Tuning a small helical binder against a cyanobacterial NUDIX hydrolase

The target is a NUDIX hydrolase from Cyanobacteriota, one of a family of enzymes that cleave nucleoside diphosphate derivatives. Its binding site spans strands, loops and helices, mixing aromatic rings and prolines with acidic side chains.

The target sequence: MTLPKRWKLLHSHLAFDHPWCQVRQDTVQLPNQTIIDDYFVSIRPEVAMIVPITPEGTILFVRQYRHGVQKVLLELPAGHFYPPEESAEVAARREFEEETGYQSQDWKFLGVLYDNPPKDTNGIHVFLAQNIHQVGEQHLDITEEIELVFIPINEVMDTIFRGKICVSGTIAALVMALHGM

The starting design, a 70-residue minibinder: SEEAERLERELEELAREFKRLAKETKSASKRKRARDALIAVRMYLPQGGKEIDSMRRHVAFFKELVKELQ

Modelled complex:
């Protein structure tokens, strides 16, 4: 039994390029020497995601419309960043305050998740923020309409079971944050 | 080419302008939009195979956005 091997990137060009949406088309050589010239990859910014816990043992979620699935979903706070310009933690702190109006002085990096690694370039950098507290109002973009929802930690697994939390990155981050609590 | 190099330099200048707007603009919404634009320019610049017409369209788009965010 052989281990999976990397493919060889032979050529790449932008098959779709708009400032808000870039898709590259890769020509790759598989380990068996087969060449595929139509492998499409969405070029996406990195994501910082926050599992924010109040002193009372509740987790702060955001509820918002997601146009890709055309549904209102319950998710952890998260936002885009570009690593050369700012670190994942700096981005996490900034996005958390902007989306919720909350801050924390107690941050822990939990790791990186990939929600669509065959086709998306980005990772999700997950942080635990404990003892969160409100410091101001939300500062939302014109396309954002965000409701804050607090759920006790001991109800989170049941909320997932009932299908009320159904975003895969959010569920994975919750597992990372709540293991050993 | 000389035109490609000039357009890439214009994109770098636009990135610096969006970085400034993301810090200095009074409106929180405009600051966030400037940051999103900065990310978009930075993600675009290192891509290989950028065509001149593509770079021109990106430059024009971002120049208009800078005006809107000031």
């Amino acid at each position: 039994m052989t281990l999976p091997k990397r493919w060889k990137l032979l050529h790449s060009h932008l098959a779709f390029d708009h400032p808000w949406c870039q898709v590259r088309q890769d020509t790759v050589q598989l380990p068996n020497q087969t060449i595929i010239d139509d492998y499409f990859v969405s070029i996406r910014p990195e994501v910082a995601m926050i599992v924010p816990i109040t002193p009372e043992g509740t987790i702060l979620f955001v509820r918002q419309y997601r146009h890709g699935v055309q549904k209102v979903l319950l998710e952890l706070p998260a936002g885009h960043f570009y690593p050369p310009e700012e670190s994942a933690e700096v981005a996490a702190r900034r996005e958390f305050e902007e989306e919720t109006g909350y801050q924390s002085q107690d941050w822990k990096f939990l790791g990186v998740l990939y929600d669509n690694p065959p086709k998306d370039t980005n990772g999700i950098h997950v942080f635990l923020a404990q003892n969160i507290h409100q410091v101001g109002e939300q500062h939302l973009d014109i396309t954002e309409e965000i409701e804050l929802v607090f759920i006790p930690i001991n109800e989170v697994m049941d909320t997932i079971f009932r299908g009320k939390i159904c975003v895969s990155g959010t569920i994975a981050a919750l597992v990372m944050a709540l293991h050993g609590m | 080419s000389e035109e490609a190099e000039r357009l890439e330099r214009e994109l770098e200048e636009l990135a610096r302008e969006f970085k400034r707007l993301a810090k200095e603009t009074k409106s929180a919404s405009k600051r966030k939009r400037a940051r999103d634009a900065l990310i978009a320019v930075r993600m675009y610049l290192p891509q290989g195979g950028k065509e001149i017409d593509s770079m021109r369209r990106h430059v024009a788009f971002f120049k208009e956005l800078v005006k809107e965010l000031q």

Every structure and binding outcome here is a prediction, with no experimental measurement behind it. Each mutant is built on the running best and compared with it. Mutated residues always belong to the binder, and the partners they touch belong to the target.

Q: Up, down or flat: binding after Lys32 to Tyr and Phe62 to Leu?

A: Down, by prediction. Lys32, in helix 2, forms salt bridges with the target's Glu95 and Glu144, whereas uncharged Tyr only rests against Glu98. In helix 3, Leu62 loses Phe's contact with the target's Pro19. Either loss could matter.

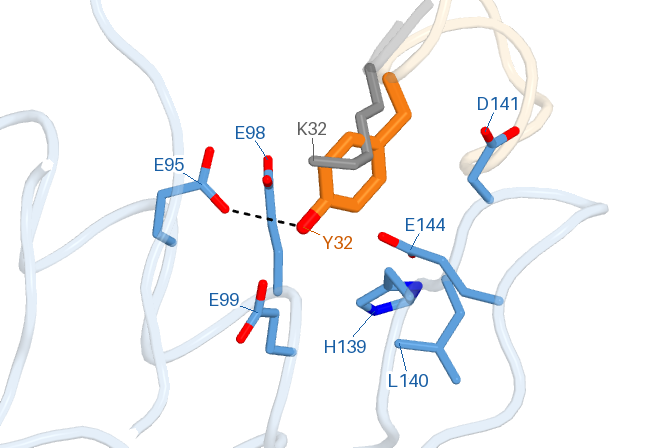
Lys32 to Tyr near the target's Glu95, Glu98 and Glu144, with the old side chain gray, the new one orange and target residues blue. Each close-up shows one of several predicted models, with close polar atoms joined by dashes; the text follows the consensus of the predictions, so the two can differ.

Q: Do Arg35 to Asp and Ile39 to Trp reduce the binder's affinity?

A: Yes, predicted affinity falls sharply. No reliable bound structure emerges, so the new contacts are unknown. In helix 2, Arg35 pairs with the target's Glu98, and Ile39 nestles against Pro45, His80, Phe81 and Tyr82. Asp may repel the glutamate, and Trp may be too bulky.

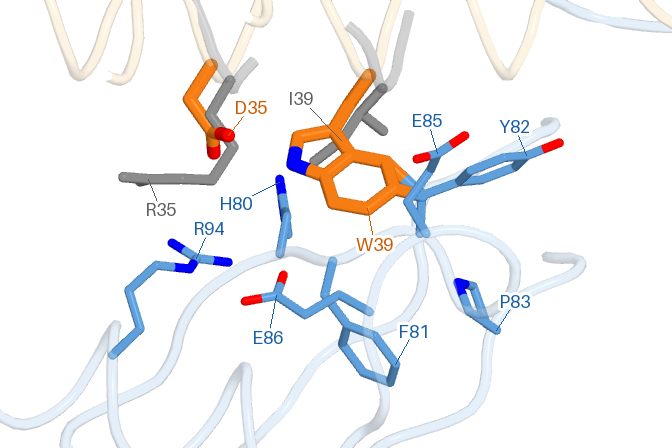
Arg35 to Asp and Ile39 to Trp, with the target's His80, Phe81, Tyr82 and Arg94.

Q: Do Asp36 to Glu and Phe62 to Trp hurt binding?

A: No, they are predicted to help. Asp36, in helix 2, only grazes the target's Trp20. Glu, one carbon longer, lies against Trp20 and hydrogen-bonds to His80, despite nearing the like-charged Glu95. The larger ring of Trp62 covers Trp20 as well as Pro19. Extra reach plausibly helps at either position, and both mutations enter the running best.

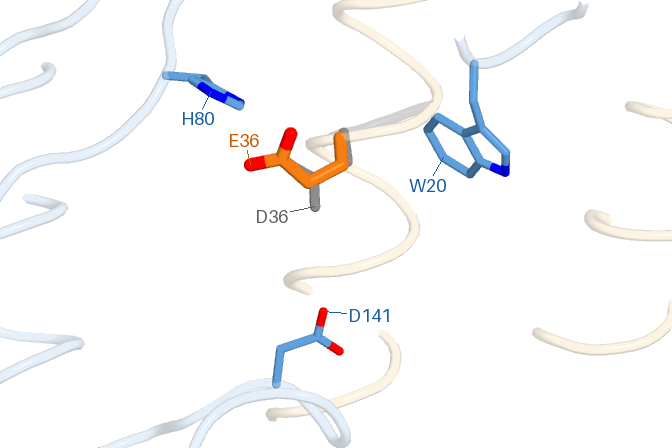
Asp36 to Glu beside the target's Trp20 and His80.

Q: Up, down or flat: binding after Glu36 to Val and Met43 to Val?

A: Far down in the model. Val36 still touches the target's Trp20 but cannot hydrogen-bond to His80. Met43, in helix 2, stretches across the target's Ile43, Arg44, Pro45 and Tyr82, while Val reaches only Pro45. Short, branched side chains seem to leave this surface underfilled.

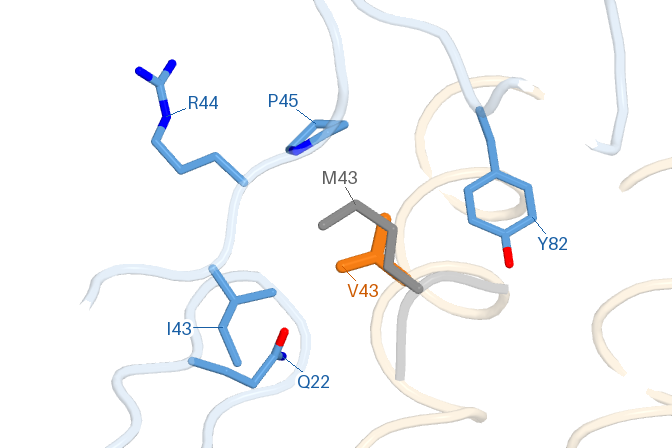
Met43 to Val, with the target's Ile43, Arg44, Pro45 and Tyr82.

Q: Do Tyr44 to Phe and His58 to Tyr reduce affinity?

A: Yes, expected affinity drops steeply, and the complex cannot be modelled with confidence. Tyr44, in helix 2, touches the target's Leu14. His58, in helix 3, hydrogen-bonds to Asp17 and sits against Pro19. The larger Tyr58 may disrupt that fit, though the hydroxyl lost at 44 could also matter.

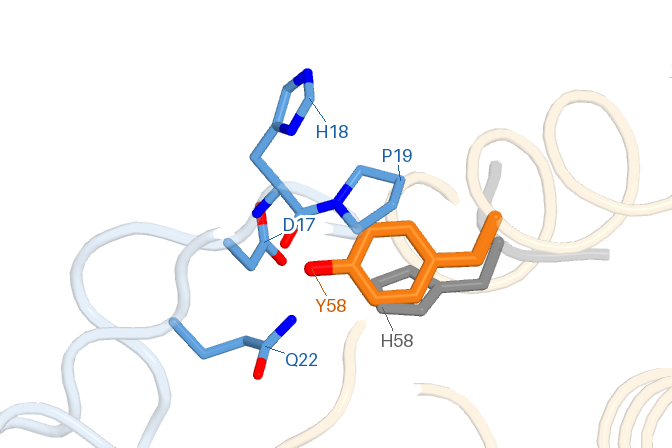
His58 to Tyr near the target's Asp17, His18 and Pro19.

Q: Do Glu36 to Lys and Ala37 to Val hurt binding?

A: Yes, predicted binding suffers badly. Lys36 leaves the target's Trp20 and His80 for salt bridges with Asp141 and Glu144, while neighbouring Val37 settles against Trp20. The binder's Ile39 and Arg42 lose contacts with the target's Tyr82. The new salt bridges apparently cannot make up for a disturbed central patch.

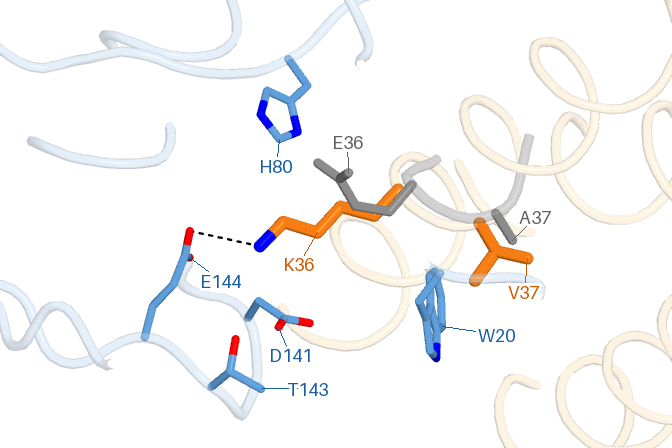
Glu36 to Lys and Ala37 to Val, with the target's Trp20, His80, Asp141 and Glu144.

Q: Up, down or flat: binding after Glu36 to Tyr and Leu38 to Ile?

A: Down, as computed. Tyr36 keeps the target's Trp20 but gives up His80, a possible cause. Ile38, in helix 2, touches Glu85 where Leu had no lasting contact, but a greasy side chain offers a carboxylate little.

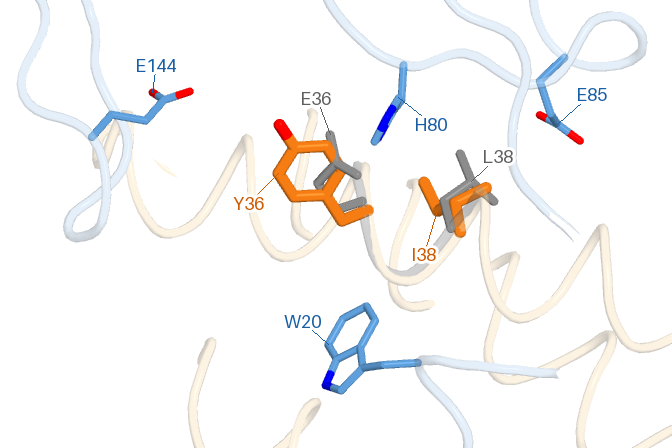
Glu36 to Tyr and Leu38 to Ile, with the target's Trp20, His80 and Glu85.

Q: Do Ala28 to Arg and Val41 to Ile reduce affinity?

A: No, modelled affinity rises. Ala28, early in helix 2, just rests on the target's His139. Arg adds a salt bridge to Glu144 and hydrogen bonds to the backbone of Glu98 and His139, suiting this acidic patch. Neither Val nor Ile at 41 holds a target contact, though an effect within the binder is possible. Both mutations carry forward.

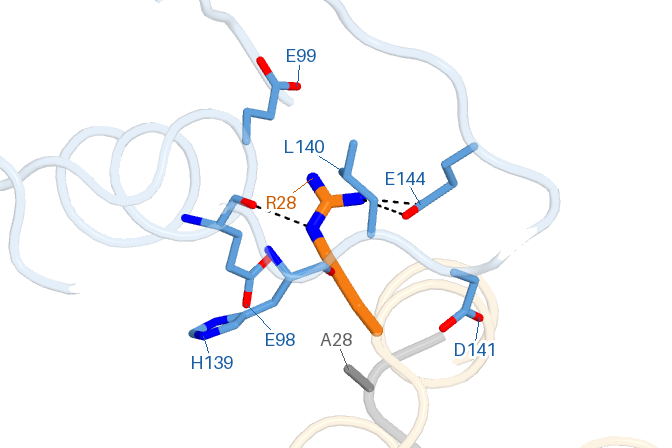
Ala28 to Arg among the target's Glu98, His139 and Glu144.

Q: Do Ser27 to Pro and Ile39 to Leu hurt binding?

A: Yes, they weaken predicted binding. Ser27, in the loop before helix 2, hydrogen-bonds to the target's Asp141, which Pro cannot do. The binder's Arg28 also loses its bond to the target's Glu98 backbone. Leu39 keeps all of Ile's partners, so proline is the likelier cause.

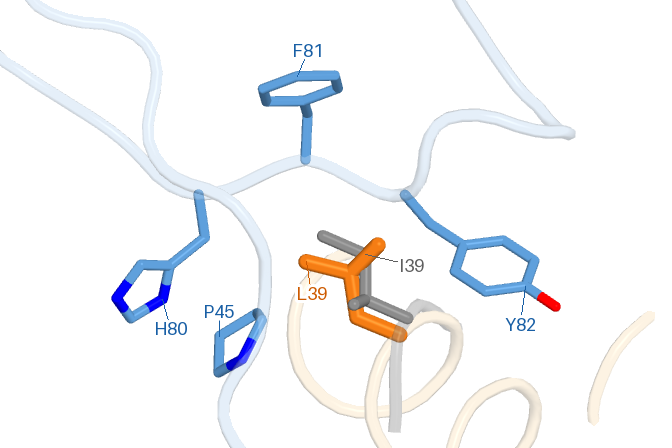
Ile39 to Leu against the target's His80, Phe81 and Tyr82.

Q: Up, down or flat: binding after Pro46 to Ala and Gln47 to Pro?

A: Up, according to the prediction. Local contacts hardly explain it: Ala46, ending helix 2, only brushes the target's Tyr82, and Pro47, in the next loop, drops Gln's faint contacts. The binder's Ser54 and Arg57 regain bonds to the target's Asp17, so moving the proline may position helix 3 better. Both mutations join the running best.

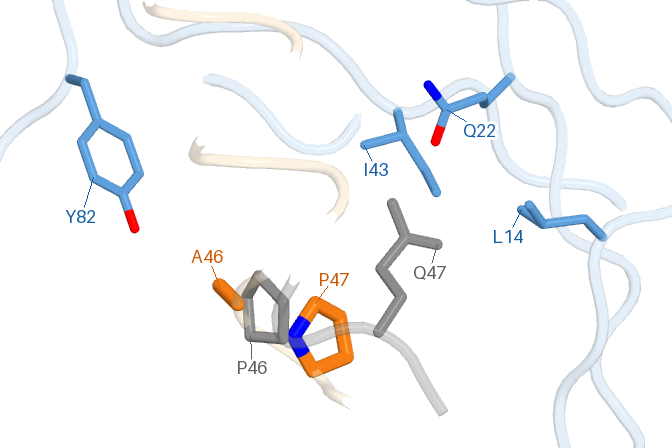
Pro46 to Ala and Gln47 to Pro near the target's Leu14, Gln22, Ile43 and Tyr82.

Q: Do Arg28 to Ala and Glu36 to Asp reduce affinity?

A: No, predicted affinity seems steady, and the running best stays. These reversions give up Arg28's bonds to the target's Glu98 and Glu144, and Glu36's bond to His80. However, Ala28 touches His139 and Ile142, and the binder's Arg31 and Lys32 pick up the target's His139 and Glu95, perhaps compensating. Neither Arg28 nor Glu36 looks indispensable.

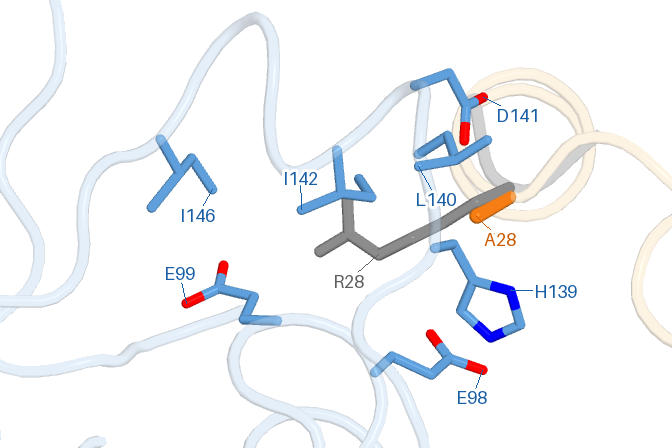
Arg28 to Ala, with the target's Glu98, His139, Asp141 and Ile142.

Q: Do Glu36 to Phe and Lys50 to Arg hurt binding?

A: Yes, the model has binding weaker. Phe36 touches the target's Trp20 and His80 without a hydrogen bond, and Arg50, in a loop, makes firmer contact with Leu14 than Lys did. Since Asp36 is tolerated without that bond, losing the acid may matter more.

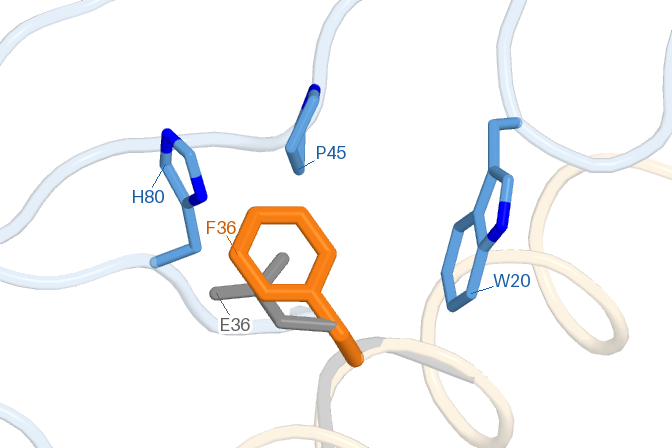
Glu36 to Phe beside the target's Trp20 and His80.

Q: Up, down or flat: binding after Glu36 to Lys and Tyr44 to Lys?

A: Down, in the prediction. Lys36 retains only the target's Trp20, fitting a preference for an acid here. Tyr and Lys at 44 both merely skim the target, so contacts say little about that mutation.

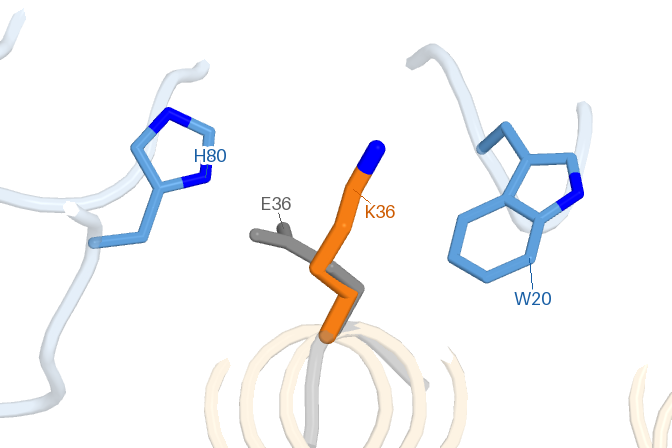
Glu36 to Lys near the target's Trp20 and His80.

Q: Do Ile39 to Leu and Met43 to Tyr reduce affinity?

A: No, computed affinity holds about level, leaving the running best in place. Leu39 again keeps Ile's partners. Tyr43 loses the target's Ile43 and Arg44 but retains Pro45 and Tyr82, and hydrogen-bonds to the backbone of Glu46 and Phe81. It looks like an even trade.

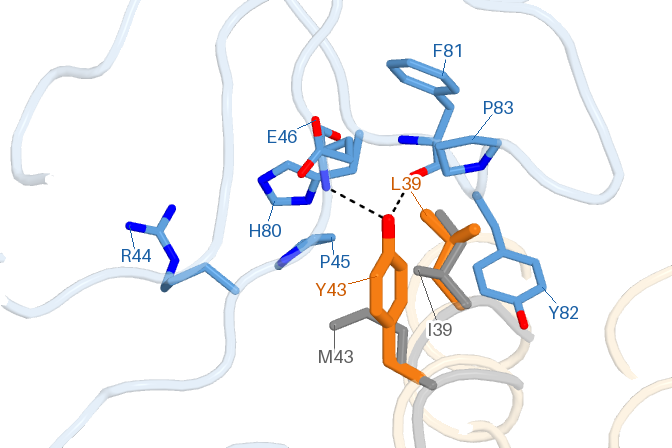
Ile39 to Leu and Met43 to Tyr, with the target's Pro45, Glu46, Phe81 and Tyr82.

Q: Do Tyr44 to His and Ser54 to Leu hurt binding?

A: Yes, predicted binding is much weaker. His44 gains contact with the target's Pro19 and a hydrogen bond to Gln22. But Leu54, in helix 3, replaces Ser's hydrogen bond to Asp17 with a nonpolar contact, and the binder's Arg57 loses its salt bridge there. Stripping that acid of polar partners is probably costly.

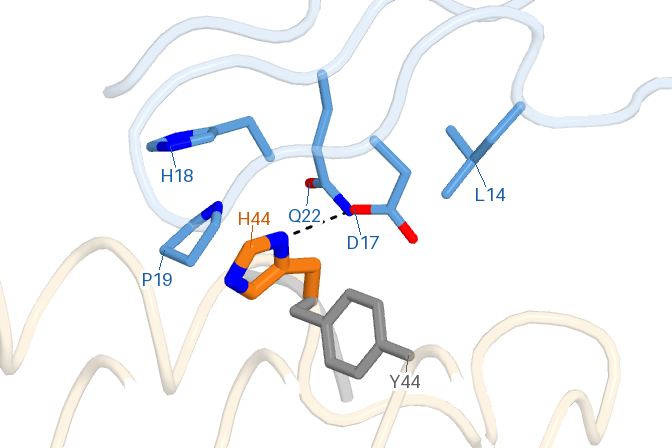
Tyr44 to His near the target's Asp17, Pro19 and Gln22.

The overall best carries Ala28 to Arg, Asp36 to Glu, Val41 to Ile, Pro46 to Ala, Gln47 to Pro and Phe62 to Trp. It is predicted to bind far better than the start, with a confidently modelled interface.

Its sequence: SEEAERLERELEELAREFKRLAKETKSRSKRKRAREALIAIRMYLAPGGKEIDSMRRHVAFWKELVKELQ

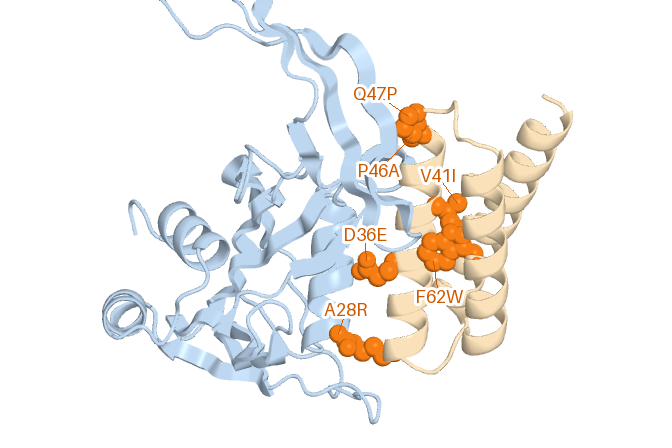
The final complex, target pale blue and binder pale orange, with side chains that differ from the start as orange spheres.

So what does this target want? Mutations came in pairs, so individual preferences are inferences. The predictions favor Ile or Leu at binder position 39 and a long Met or Tyr at 43, covering the target's patch around Tyr82. They favor an acid at 36, and the binder's Phe61, Trp62 and Leu65 over the target's Pro19 and Trp20.

Around that core, they favor polar partners for the target's acids: Ser54, Arg57 and His58 for Asp17, Ser27 for Asp141, Arg35 for Glu98 and Arg42 for Glu85. Position 28 accepts Arg or Ala, and proline seems better at 47 than at 46. They argue against removing those polar partners, putting Trp at 39, shrinking 43 or 62, or placing a basic or hydrophobic residue at 36. Every replacement of Tyr44 also comes in a mutant with weaker predicted binding, so it is safest kept.